# Editing an antibody against yeast Yaf9

A tyrosine on a beta strand, ringed by side chains from both antibody chains, marks this site on Yaf9, the AF-9 homolog of Schizosaccharomyces pombe. All structures and outcomes here are computed predictions, plausible but never checked by measurement.

Target sequence: MAPNTRVSKCQISRPILVGNDAKPLTKEEKEKAPTDHTHTWRIFVEGVDGEDISKWVRKVVFKLHDTYNNPTRTIESPPFEVIETGWGEFDIMVRIFFAPEAHEKALTFYHHLKLHPYGPRMEEMKASGGLVESVQYEEIVFNEPFEYTYKLLSQNPIGDGHGLAVESEPDHPFSQQLEQDEADKLDFAIQEVKKTIEMYKQQVQSLQGQKSSTPVE

Starting antibody Fv: VH: QVQLVQSGAEVKKPGASVKVSCKASGYTFTSYYMNWVRQAPGQGLEWIGVINPSRGSTWLDQKFKDRVTITVDKSTSTAYMELSSLRSEDTAVYYCARSGYTIRVGSGDYFDYWGQGTLVTVSS VL: EIVLTQSPATLSLSPGERATLSCRASQSVEYSGYSYMNWFQQKPGQPPKLLIHDASNRATGVPSRFSGSGSGTDFTLTISSLEPEDFAVYFCQQYSDWPYTFGGGTKVEIK

The predicted pose of the binder on its target:
């Protein structure tokens, strides 16, 4: 008989990234896309530092703009992502579902899809050929989980084992340990984004080098 | 004690804009979604949209998308809703309402605390 | 968007009587044993007050005479024995899909 009780005075956190990347369509891609589309983009939910979140995430639902065919996209296995083309920026609702055995209601995030360079890094994004990222680090909290979820998460700690918290008050979603862990994970997520940007910059430089070496007549 | 206190009643002419405030106290403002809901006289309730106060991310019902802006000021724990290009049909009581934790699994997204409401009257 | 149809529009009853209010959703609001349906009470000049969340769970401070039931598309709010303070408008609200929507309301008035 499986345990059917919540673990009292226990909070466990797990980091995730919720966000999108985008780039302008190449000429070849535009020929395969609808006429008015200008960008390809990817909305996603993923773990930090390659963490496999499918151990506790059963599915993710992305609700796109109503103009997309089948705008409610259900992704039941990793990678939890949707890749599309489009022309406009809009809000995407992201809903994360857990295993039925967890007996937890889904968790909802709202994400504004970014296609165009923006914010403090706008000039960097323009220089990269319009490569755009809009990614948020989130520290999600399981409050007094059922024993199923408690055992699953306890057997799969993140990093140095700081995946467990002892603070149980509902209006304080973070403990001091969670706050320190969140700060560390933000730094880590920033490094991952920087690695991705550097990879794309090298791809752009390689393509520009190829153009420069081609005789112009 | 959780409280949501809204700004006072407004009378506006068609084509004007209105900005309603909602000051939160008694809880961690950035940890819960904040919603705006309106009720025209003799009518039902109509959800306008939601904001994550920590991230500033929003979702707005398409019926309002080009006329509504929802924002927060984290330093004062205050949410704002601005509705532009006012029409007589916008005459309503506008409510702010707190809903679920933004990052807490299992909290549910139901409106547990409401502001007192702000009557906006649009008359020509 | 999900349309919520409440019936009856008006329910005229006396104190001590049982009130039964219905809400029907145009599509299911259920996932994994949870129904994403809430009930609110609203008195004149006041904001709505949460009574029932997730179909059957009483909100804090709500008297036991209020109960919610139902699943899928059909939901019921029951007031087992009406008190004078229960004469108000009641409406259902779903948060299964966006936009979140409210029913048109059932007015419970004194006969």
């Amino acid at each position: 008989m499986a345990p059917n009780t919540r673990v009292s005075k226990c909070q466990i956190s797990r980091p995730i990234l919720v966000g999108n990347d985008a780039k302008p369509l190449t000429k070849e891609e535009k020929e395969k896309a609808p006429t008015d589309h200008t960008h390809t983009w990817r909305i996603f939910v993923e773990g930090v530092d390659g963490e496999d979140i499918s151990k506790w995430v059963r599915k993710v639902v992305f609700k796109l703009h109503d103009t997309y065919n089948n705008p409610t996209r259900t992704i039941e296995s990793p990678p939890f992502e949707v890749i599309e083309t489009g022309w406009g920026e809009f809000d995407i609702m992201v809903r994360i579902f857990f295993a039925p055995e967890a007996h937890e209601k889904a968790l909802t995030f709202y994400h504004h899809l970014k296609l165009h360079p923006y914010g403090p890094r706008m000039e960097e994004m323009k220089a990269s050929g319009g490569l755009v990222e809009s990614v948020q680090y989130e520290e999600i909290v399981f409050n007094e989980p059922f024993e199923y979820t408690y055992k699953l998460l306890s057997q799969n700690p993140i990093g140095d084992g700081h995946g467990l918290a002892v603070e149980s008050e509902p209006d304080h979603p973070f403990s001091q340990q969670l706050e320190q862990d969140e700060a560390d994970k933000l730094d880590f997520a920033i490094q991952e984004v920087k690695k991705t940007i550097e990879m794309y910059k090298q791809q752009v430089q390689s393509l520009q080098g190829q153009k420069s070496s081609t005789p112009v007549e | 004690q959780v409280q949501l206190v809204q700004s006072g009643a407004e009378v506006k002419k068609p084509g004007a804009s209105v900005k309603v405030s909602c000051k939160a106290s008694g809880y961690t403002f950035t940890s819960y979604y904040m919603n705006w809901v309106r009720q025209a006289p003799g009518q039902g309730l109509e959800w306008i949209g939601v904001i994550n106060p920590s991230r500033g991310s929003t979702w707005l019902d398409q019926k309002f998308k080009d006329r509504v802006t929802i924002t927060v000021d984290k330093s004062t724990s205050t949410a704002y809703m601005e509705l532009s290009s006012l029409r007589s049909e916008d005459t309503a009581v506008y409510y702010c309402a707190r809903s679920g934790y933004t990052i807490r699994v299992g909290s549910g997204d139901y409106f547990d605390y409401w502001g007192q409401g702000t009557l906006v009257t649009v008359s020509s | 968007e999900i349309v919520l149809t409440q019936s009856p529009a008006t329910l005229s009853l006396s104190p001590g009587e049982r009130a039964t209010l219905s809400c029907r959703a145009s599509q299911s609001v259920e996932y994994s044993g949870y129904s994403y349906m809430n009930w609110f009470q609203q008195k004149p000049g006041q904001p709505p007050k949460l009574l029932i969340h997730d179909a059957s769970n009483r909100a804090t401070g709500v008297p036991s005479r209020f109960s919610g039931s139902g699943s899928g598309t059909d939901f019921t709010l029951t007031i087992s024995s009406l008190e004078p303070e229960d004469f108000a408008v009641y409406f259902c609200q779903q948060y299964s899909d966006w936009p979140y929507t409210f029913g048109g309301g059932t007015k419970v008035e004194i006969k």

Numbering runs sequentially along each chain, not by an antibody scheme. Binder residues are marked VH or VL, and all others belong to the target.

That tyrosine, Tyr110, meets VH Tyr33, VH Trp59 and VL Trp98, among others. Nearby, CDR-H3 forms backbone hydrogen bonds with Val141. The starting design is the current lead until a variant beats it.

## VH Gly100 to Glu, VH Arg104 to Thr, VL Gly33 to Asp

Q: In CDR-H3, VH Arg104 hydrogen-bonds to Asn143, while neither glycine makes steady target contact. How do these edits rate as a modification to binding?

A: Harmful, most likely, by prediction. The antibody shifts, the threonine only grazes Asn143, and VH Tyr33 and VH Val50 leave Tyr110. Disturbing that cluster may be the cost, though no single edit can be blamed.

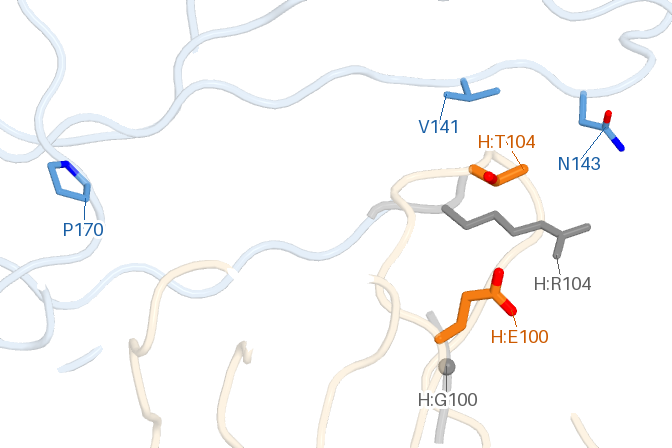
VH Arg104 to Thr and VH Gly100 to Glu, with old side chains gray, new ones orange, and target Val141, Asn143 and Pro170 blue. Throughout, dashed lines are the polar contacts of just the one model drawn; the discussion ignores those that don't recur across predictions.

## VH Arg55 to Tyr

Q: This CDR-H2 arginine lies against Gln136, hydrogen-bonds to the Tyr137 backbone and forms a salt bridge with Glu138. Is it true that tyrosine would leave binding unaffected?

A: No, predicted binding drops. Tyrosine keeps the Gln136 and Tyr137 contacts and reaches Leu186, but cannot pair charges with Glu138. That loss may contribute, as may a broken hydrogen bond between VL Tyr100 and Arg95.

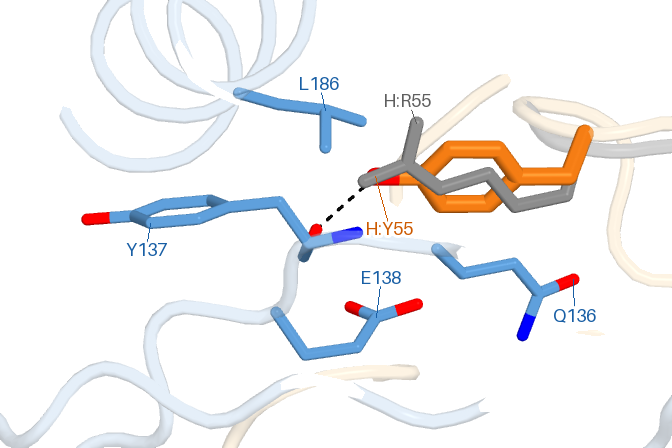
VH Arg55 to Tyr beside Gln136, Tyr137, Glu138 and Leu186, with the old binder overlaid on the new pose.

## VH Thr102 to Val, VH Ile103 to Gln, VH Val105 to Thr

Q: In CDR-H3, VH Thr102 skims the strand around Thr108, VH Ile103 touches Glu139 and Phe174, and VH Val105 nestles among Phe98, Glu104, Val141 and Phe142. Quick sanity check: gain, loss, or wash?

A: A predicted loss. The backbone bonds to Val141 survive, and new hydrogen bonds include glutamine to Glu138 and threonine to Glu104. These may not repay the cost of stripping water from polar groups on a partly greasy surface.

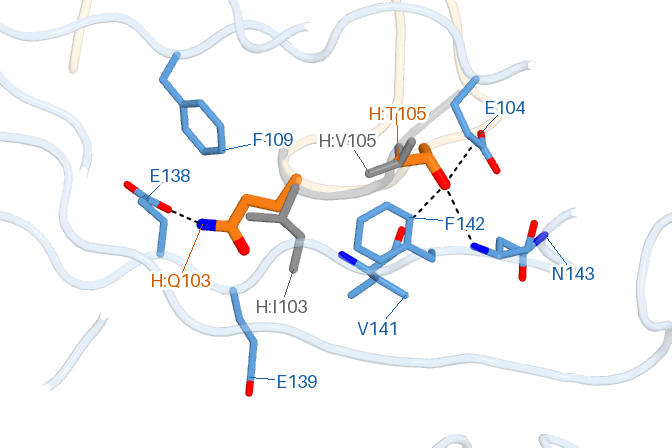
VH Val105 to Thr and VH Ile103 to Gln among Glu104, Glu138, Val141 and Phe142.

## VH Arg104 to Thr, VL Ser32 to Asn

Q: VH Arg104 rests on and hydrogen-bonds to Asn143, and VL Ser32 in CDR-L1 brushes Pro100. Does this pair help, hurt, or stay neutral?

A: It helps slightly in the prediction and becomes the current lead. The threonine lightly touches Leu107, Val141 and Asn143, and the asparagine grazes Phe98 and Pro100. These faint contacts do not explain the gain.

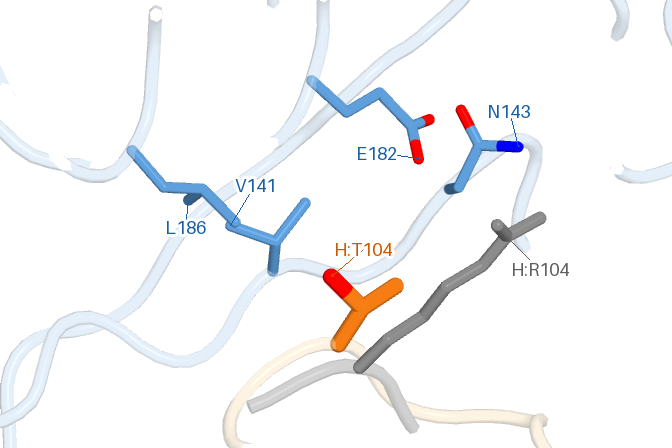
VH Arg104 to Thr with Val141, Asn143, Glu182 and Leu186, the old binder overlaid on the new pose.

## VH Gly100 to Glu, VL Gly33 to Asp

Q: Neither glycine steadily touches the target. True or false: making both acidic would boost the current lead's affinity?

A: False; predicted affinity falls sharply. The aspartate hydrogen-bonds to His103, but the glutamate finds no partner on the target. The antibody moves, and CDR-H2 loses its hydrogen bonds to the Tyr110 and Tyr137 backbones. Perhaps glutamate crowds the base of CDR-H3 in this sequence.

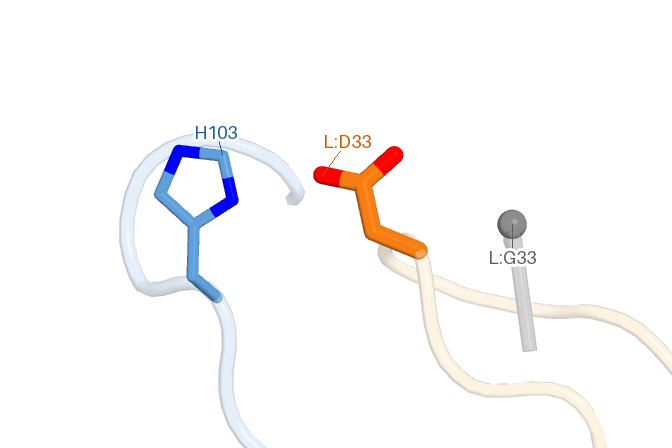
VL Gly33 to Asp beside His103.

## VH Gln62 to Arg, VH Gly100 to Glu, VH Gly108 to Ser

Q: Framework residue VH Gln62 brushes His65 and Asp66. In CDR-H3, VH Gly108 grazes Lys105 and VH Gly100 has no steady contact. How does this modification rate?

A: Very harmful, most likely, to modelled binding. The arginine forms a salt bridge with Asp66 and the serine hydrogen-bonds to Lys105, yet the pose shifts and VH Arg55 lets go of Tyr137. Every shifted variant so far carries VH Glu100, making it the main suspect.

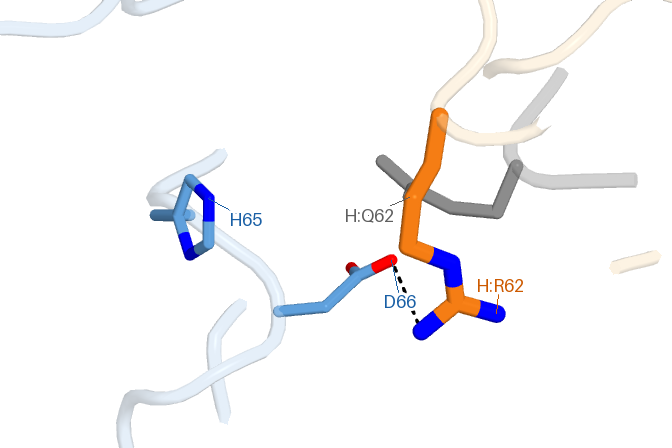
VH Gln62 to Arg beside His65 and Asp66.

## VL Asn32 to Met

Q: This asparagine sits at the edge of Phe98 and Pro100. Is it true that methionine would leave binding unaffected?

A: No, binding is expected to drop. Methionine lies against Arg58 and Pro100, and CDR-H3 gains contact with Phe174. The added contacts leave the decline unexplained.

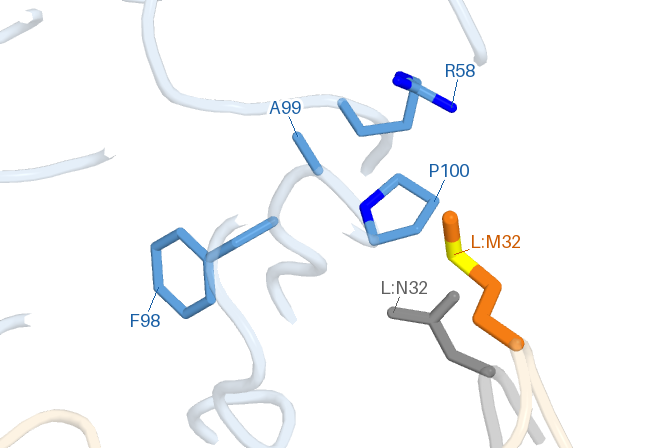
VL Asn32 to Met near Arg58, Phe98 and Pro100.

## VL Gly33 to Asp

Q: This CDR-L1 glycine, with no steady target contact, now changes alone. Gain, loss, or wash?

A: A predicted gain, and the edit joins the current lead. Aspartate only grazes His103, but VL Asn32 now hydrogen-bonds to the Phe98 backbone, while VH Gly106 and VH Tyr110 engage Lys105. Replacing a flexible glycine may settle the neighboring loops. Both earlier variants with this edit also carry VH Glu100, which may mask its benefit.

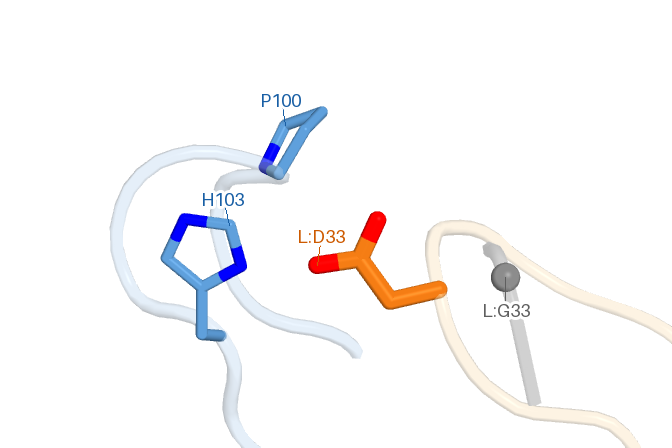
VL Gly33 to Asp near Pro100 and His103.

## VH Arg55 to Ile, VH Thr58 to Arg, VH Ser107 to Ala

Q: VH Arg55 holds Tyr137 and Glu138, nearby VH Thr58 skims Asp91 and Tyr110, and VH Ser107 in CDR-H3 brushes Lys105 and Ala106. Rate the set: helps, hurts, or neutral?

A: It hurts predicted binding. Alanine reaches Pro173 and Phe174, but the isoleucine and new arginine make only glancing contacts. Losing the Glu138 salt bridge and the contact between VH Tyr110 and Lys105 may outweigh what is added.

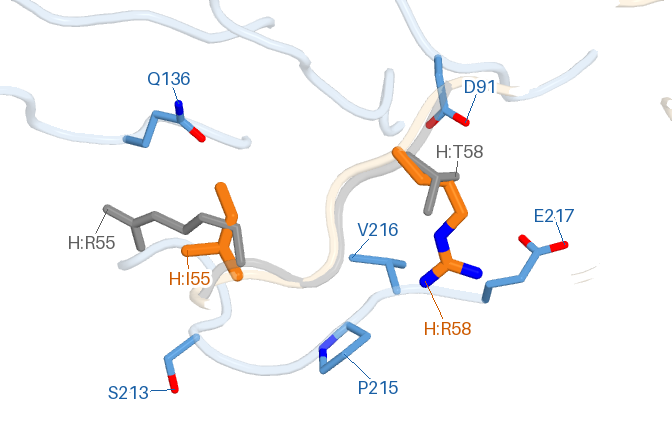
VH Arg55 to Ile and VH Thr58 to Arg near Asp91, Gln136 and Pro215, with the old binder overlaid on the new pose.

## VH Thr58 to His, VL Tyr34 to Glu, VL Trp98 to Ile

Q: VH Thr58 skims Asp91 and Tyr110, and VL Tyr34 lies along His103, Glu104 and Lys105. In CDR-L3, VL Trp98 spans Lys63, Met93, Arg95, Thr108 and Tyr110. True or false: these edits would boost affinity?

A: False; predicted affinity stays about level, so the current lead stands. Histidine remains peripheral, and isoleucine keeps only Lys63 and Met93. Glutamate forms a salt bridge with Lys105, which may offset the lost aromatic packing.

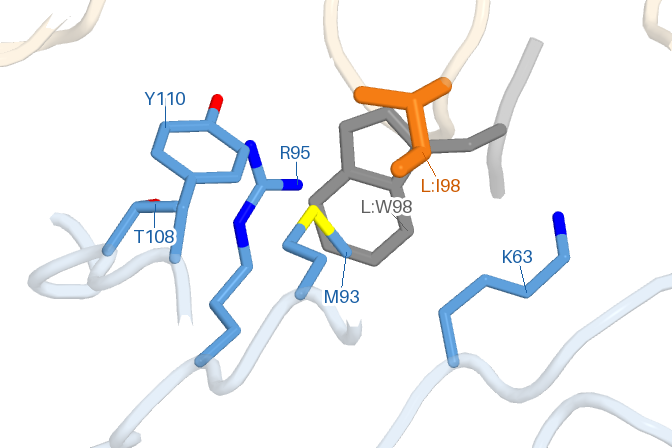
VL Trp98 to Ile among Lys63, Met93, Arg95, Thr108 and Tyr110.

## VH Gln62 to Arg, VH Ser99 to Gly, VH Gly100 to Glu, VH Gly108 to Ser

Q: VH Gln62 grazes His65 and VH Gly108 grazes Lys105. At the start of CDR-H3, VH Ser99 and VH Gly100 make no steady target contact. How does this modification rate?

A: Beneficial, most likely: predicted binding improves, and all four edits enter the current lead. Arginine pairs with Asp66, glutamate lightly touches Arg95, Thr108 and Tyr110, and the new serine brushes Lys105. VH Val105 gains contact with Leu107 and a backbone bond to Asn143.

Three of these edits fare badly together in an earlier variant. VH Gly99, itself out of contact, may give the loop room for glutamate. However, VL Asp33 is also present now, and no variant isolates the glycine.

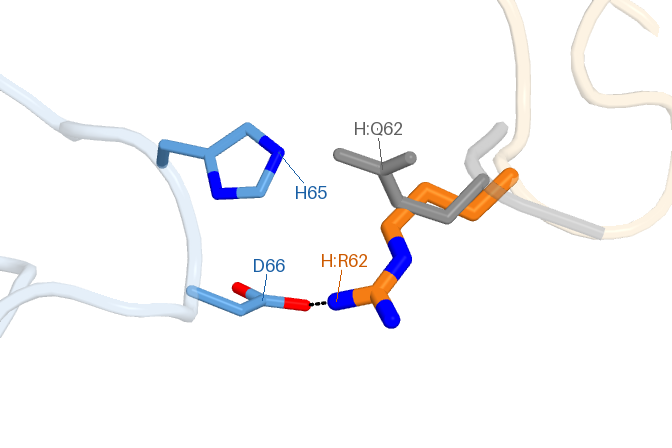
VH Gln62 to Arg with His65 and Asp66.

## VH Arg55 to His, VL Tyr31 to Trp, VL Asn32 to Ile

Q: VH Arg55 engages Gln136, Tyr137 and Glu138. In CDR-L1, VL Tyr31 leans on Lys59 and Phe97, and VL Asn32 bonds to the Phe98 backbone. Would these edits leave binding unaffected?

A: Yes, predicted binding is essentially unaffected, and they are not kept. Histidine hydrogen-bonds to Glu138, tryptophan adds Val61, and isoleucine meets Lys59, Phe97 and Pro100. Extra packing may balance the lost polar contacts.

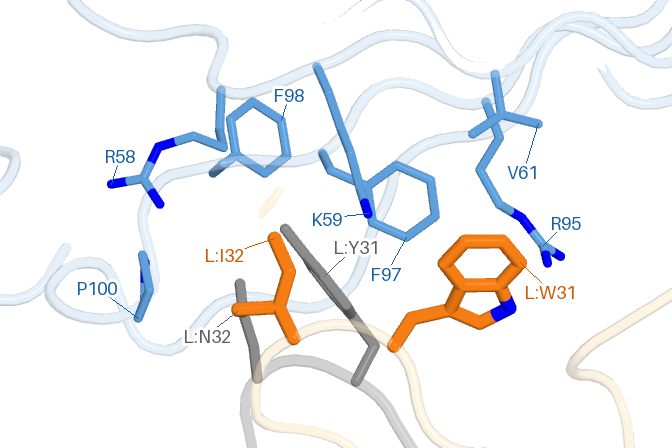
VL Asn32 to Ile and VL Tyr31 to Trp near Lys59, Val61, Phe97 and Pro100.

## VH Arg55 to Ile, VH Ser57 to Tyr, VL Trp98 to Ile

Q: VH Arg55 pairs with Glu138, and VH Ser57 in CDR-H2 bonds to the Tyr110 backbone. VL Trp98 covers Met93, Arg95, Thr108 and Tyr110. Quick check: gain, loss, or wash?

A: A predicted wash, leaving the current lead in place. VH Ile55 touches only Gln136, and VL Ile98 only Lys63 and Met93. The new tyrosine spreads over Tyr110, His111 and His112 and hydrogen-bonds to Ser134, possibly making up the difference.

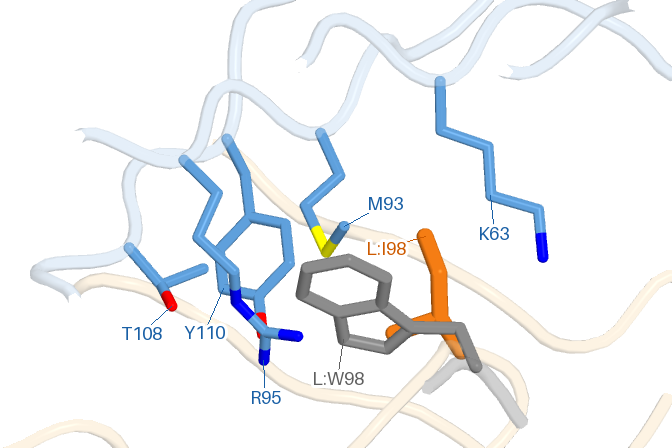
VL Trp98 to Ile with Lys63, Met93, Arg95, Thr108 and Tyr110.

## VH Ser108 to Asp, VH Asp109 to Tyr

Q: In CDR-H3, VH Ser108 brushes Lys105 and VH Asp109 has no steady target contact. Does this pair help, hurt, or stay neutral?

A: Neutral, by prediction, and neither edit is kept. The new aspartate forms a salt bridge with Lys105, while tyrosine stays out of contact. Lys105 already pairs with VL Asp54, so another acid may add little.

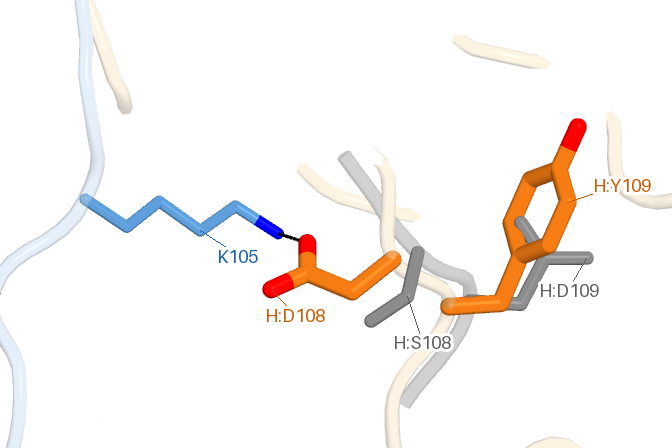
VH Ser108 to Asp and VH Asp109 to Tyr with Lys105.

## The resulting design

The best design is predicted to bind far better than the start. Its VH edits are Gln62 to Arg, Ser99 to Gly, Gly100 to Glu, Arg104 to Thr and Gly108 to Ser. Its VL edits are Ser32 to Asn and Gly33 to Asp.

Final sequence: VH: QVQLVQSGAEVKKPGASVKVSCKASGYTFTSYYMNWVRQAPGQGLEWIGVINPSRGSTWLDRKFKDRVTITVDKSTSTAYMELSSLRSEDTAVYYCARGEYTITVGSSDYFDYWGQGTLVTVSS VL: EIVLTQSPATLSLSPGERATLSCRASQSVEYNDYSYMNWFQQKPGQPPKLLIHDASNRATGVPSRFSGSGSGTDFTLTISSLEPEDFAVYFCQQYSDWPYTFGGGTKVEIK

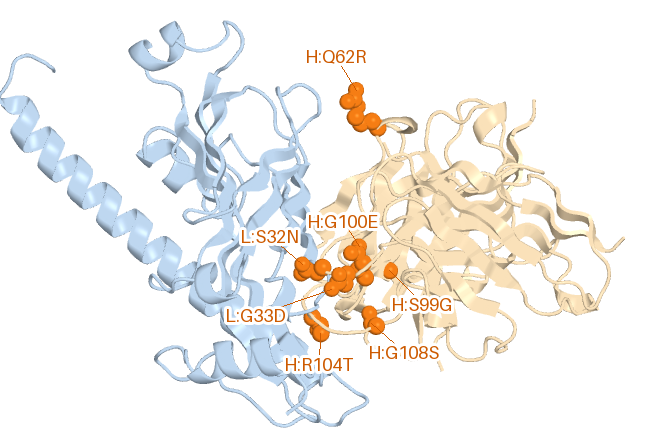
The final complex, with the target pale blue, the binder pale orange, and side chains that differ from the start as orange spheres.

## What Yaf9 wants from a binder

The predictions favor a pose that keeps the aromatic rings of VH Tyr33 and VH Trp59 against Tyr110, with the CDR-H3 backbone bonded to Val141 and Asn143. They favor nonpolar VH Ile103 and VH Val105, the latter beside Phe98, Leu107 and Phe142, although these are tested only within a group.

Around this core, the favored design matches charges: VH Arg55 with Glu138, VH Arg62 with Asp66, VL Asp54 with Lys105, and VL Asp97 with Lys63. In CDR-L1, small polar VL Asn32 and VL Asp33 are preferred. VH Arg55 and VL Trp98 can be replaced without predicted loss in some combinations, but with no gain.

The predictions argue against making the CDR-H3 contacts polar, placing methionine at VL 32, or giving up the Glu138 salt bridge without compensation. They also caution against VH Glu100 outside the combination that includes VH Gly99, since every other variant carrying it shifts the pose and fares worse.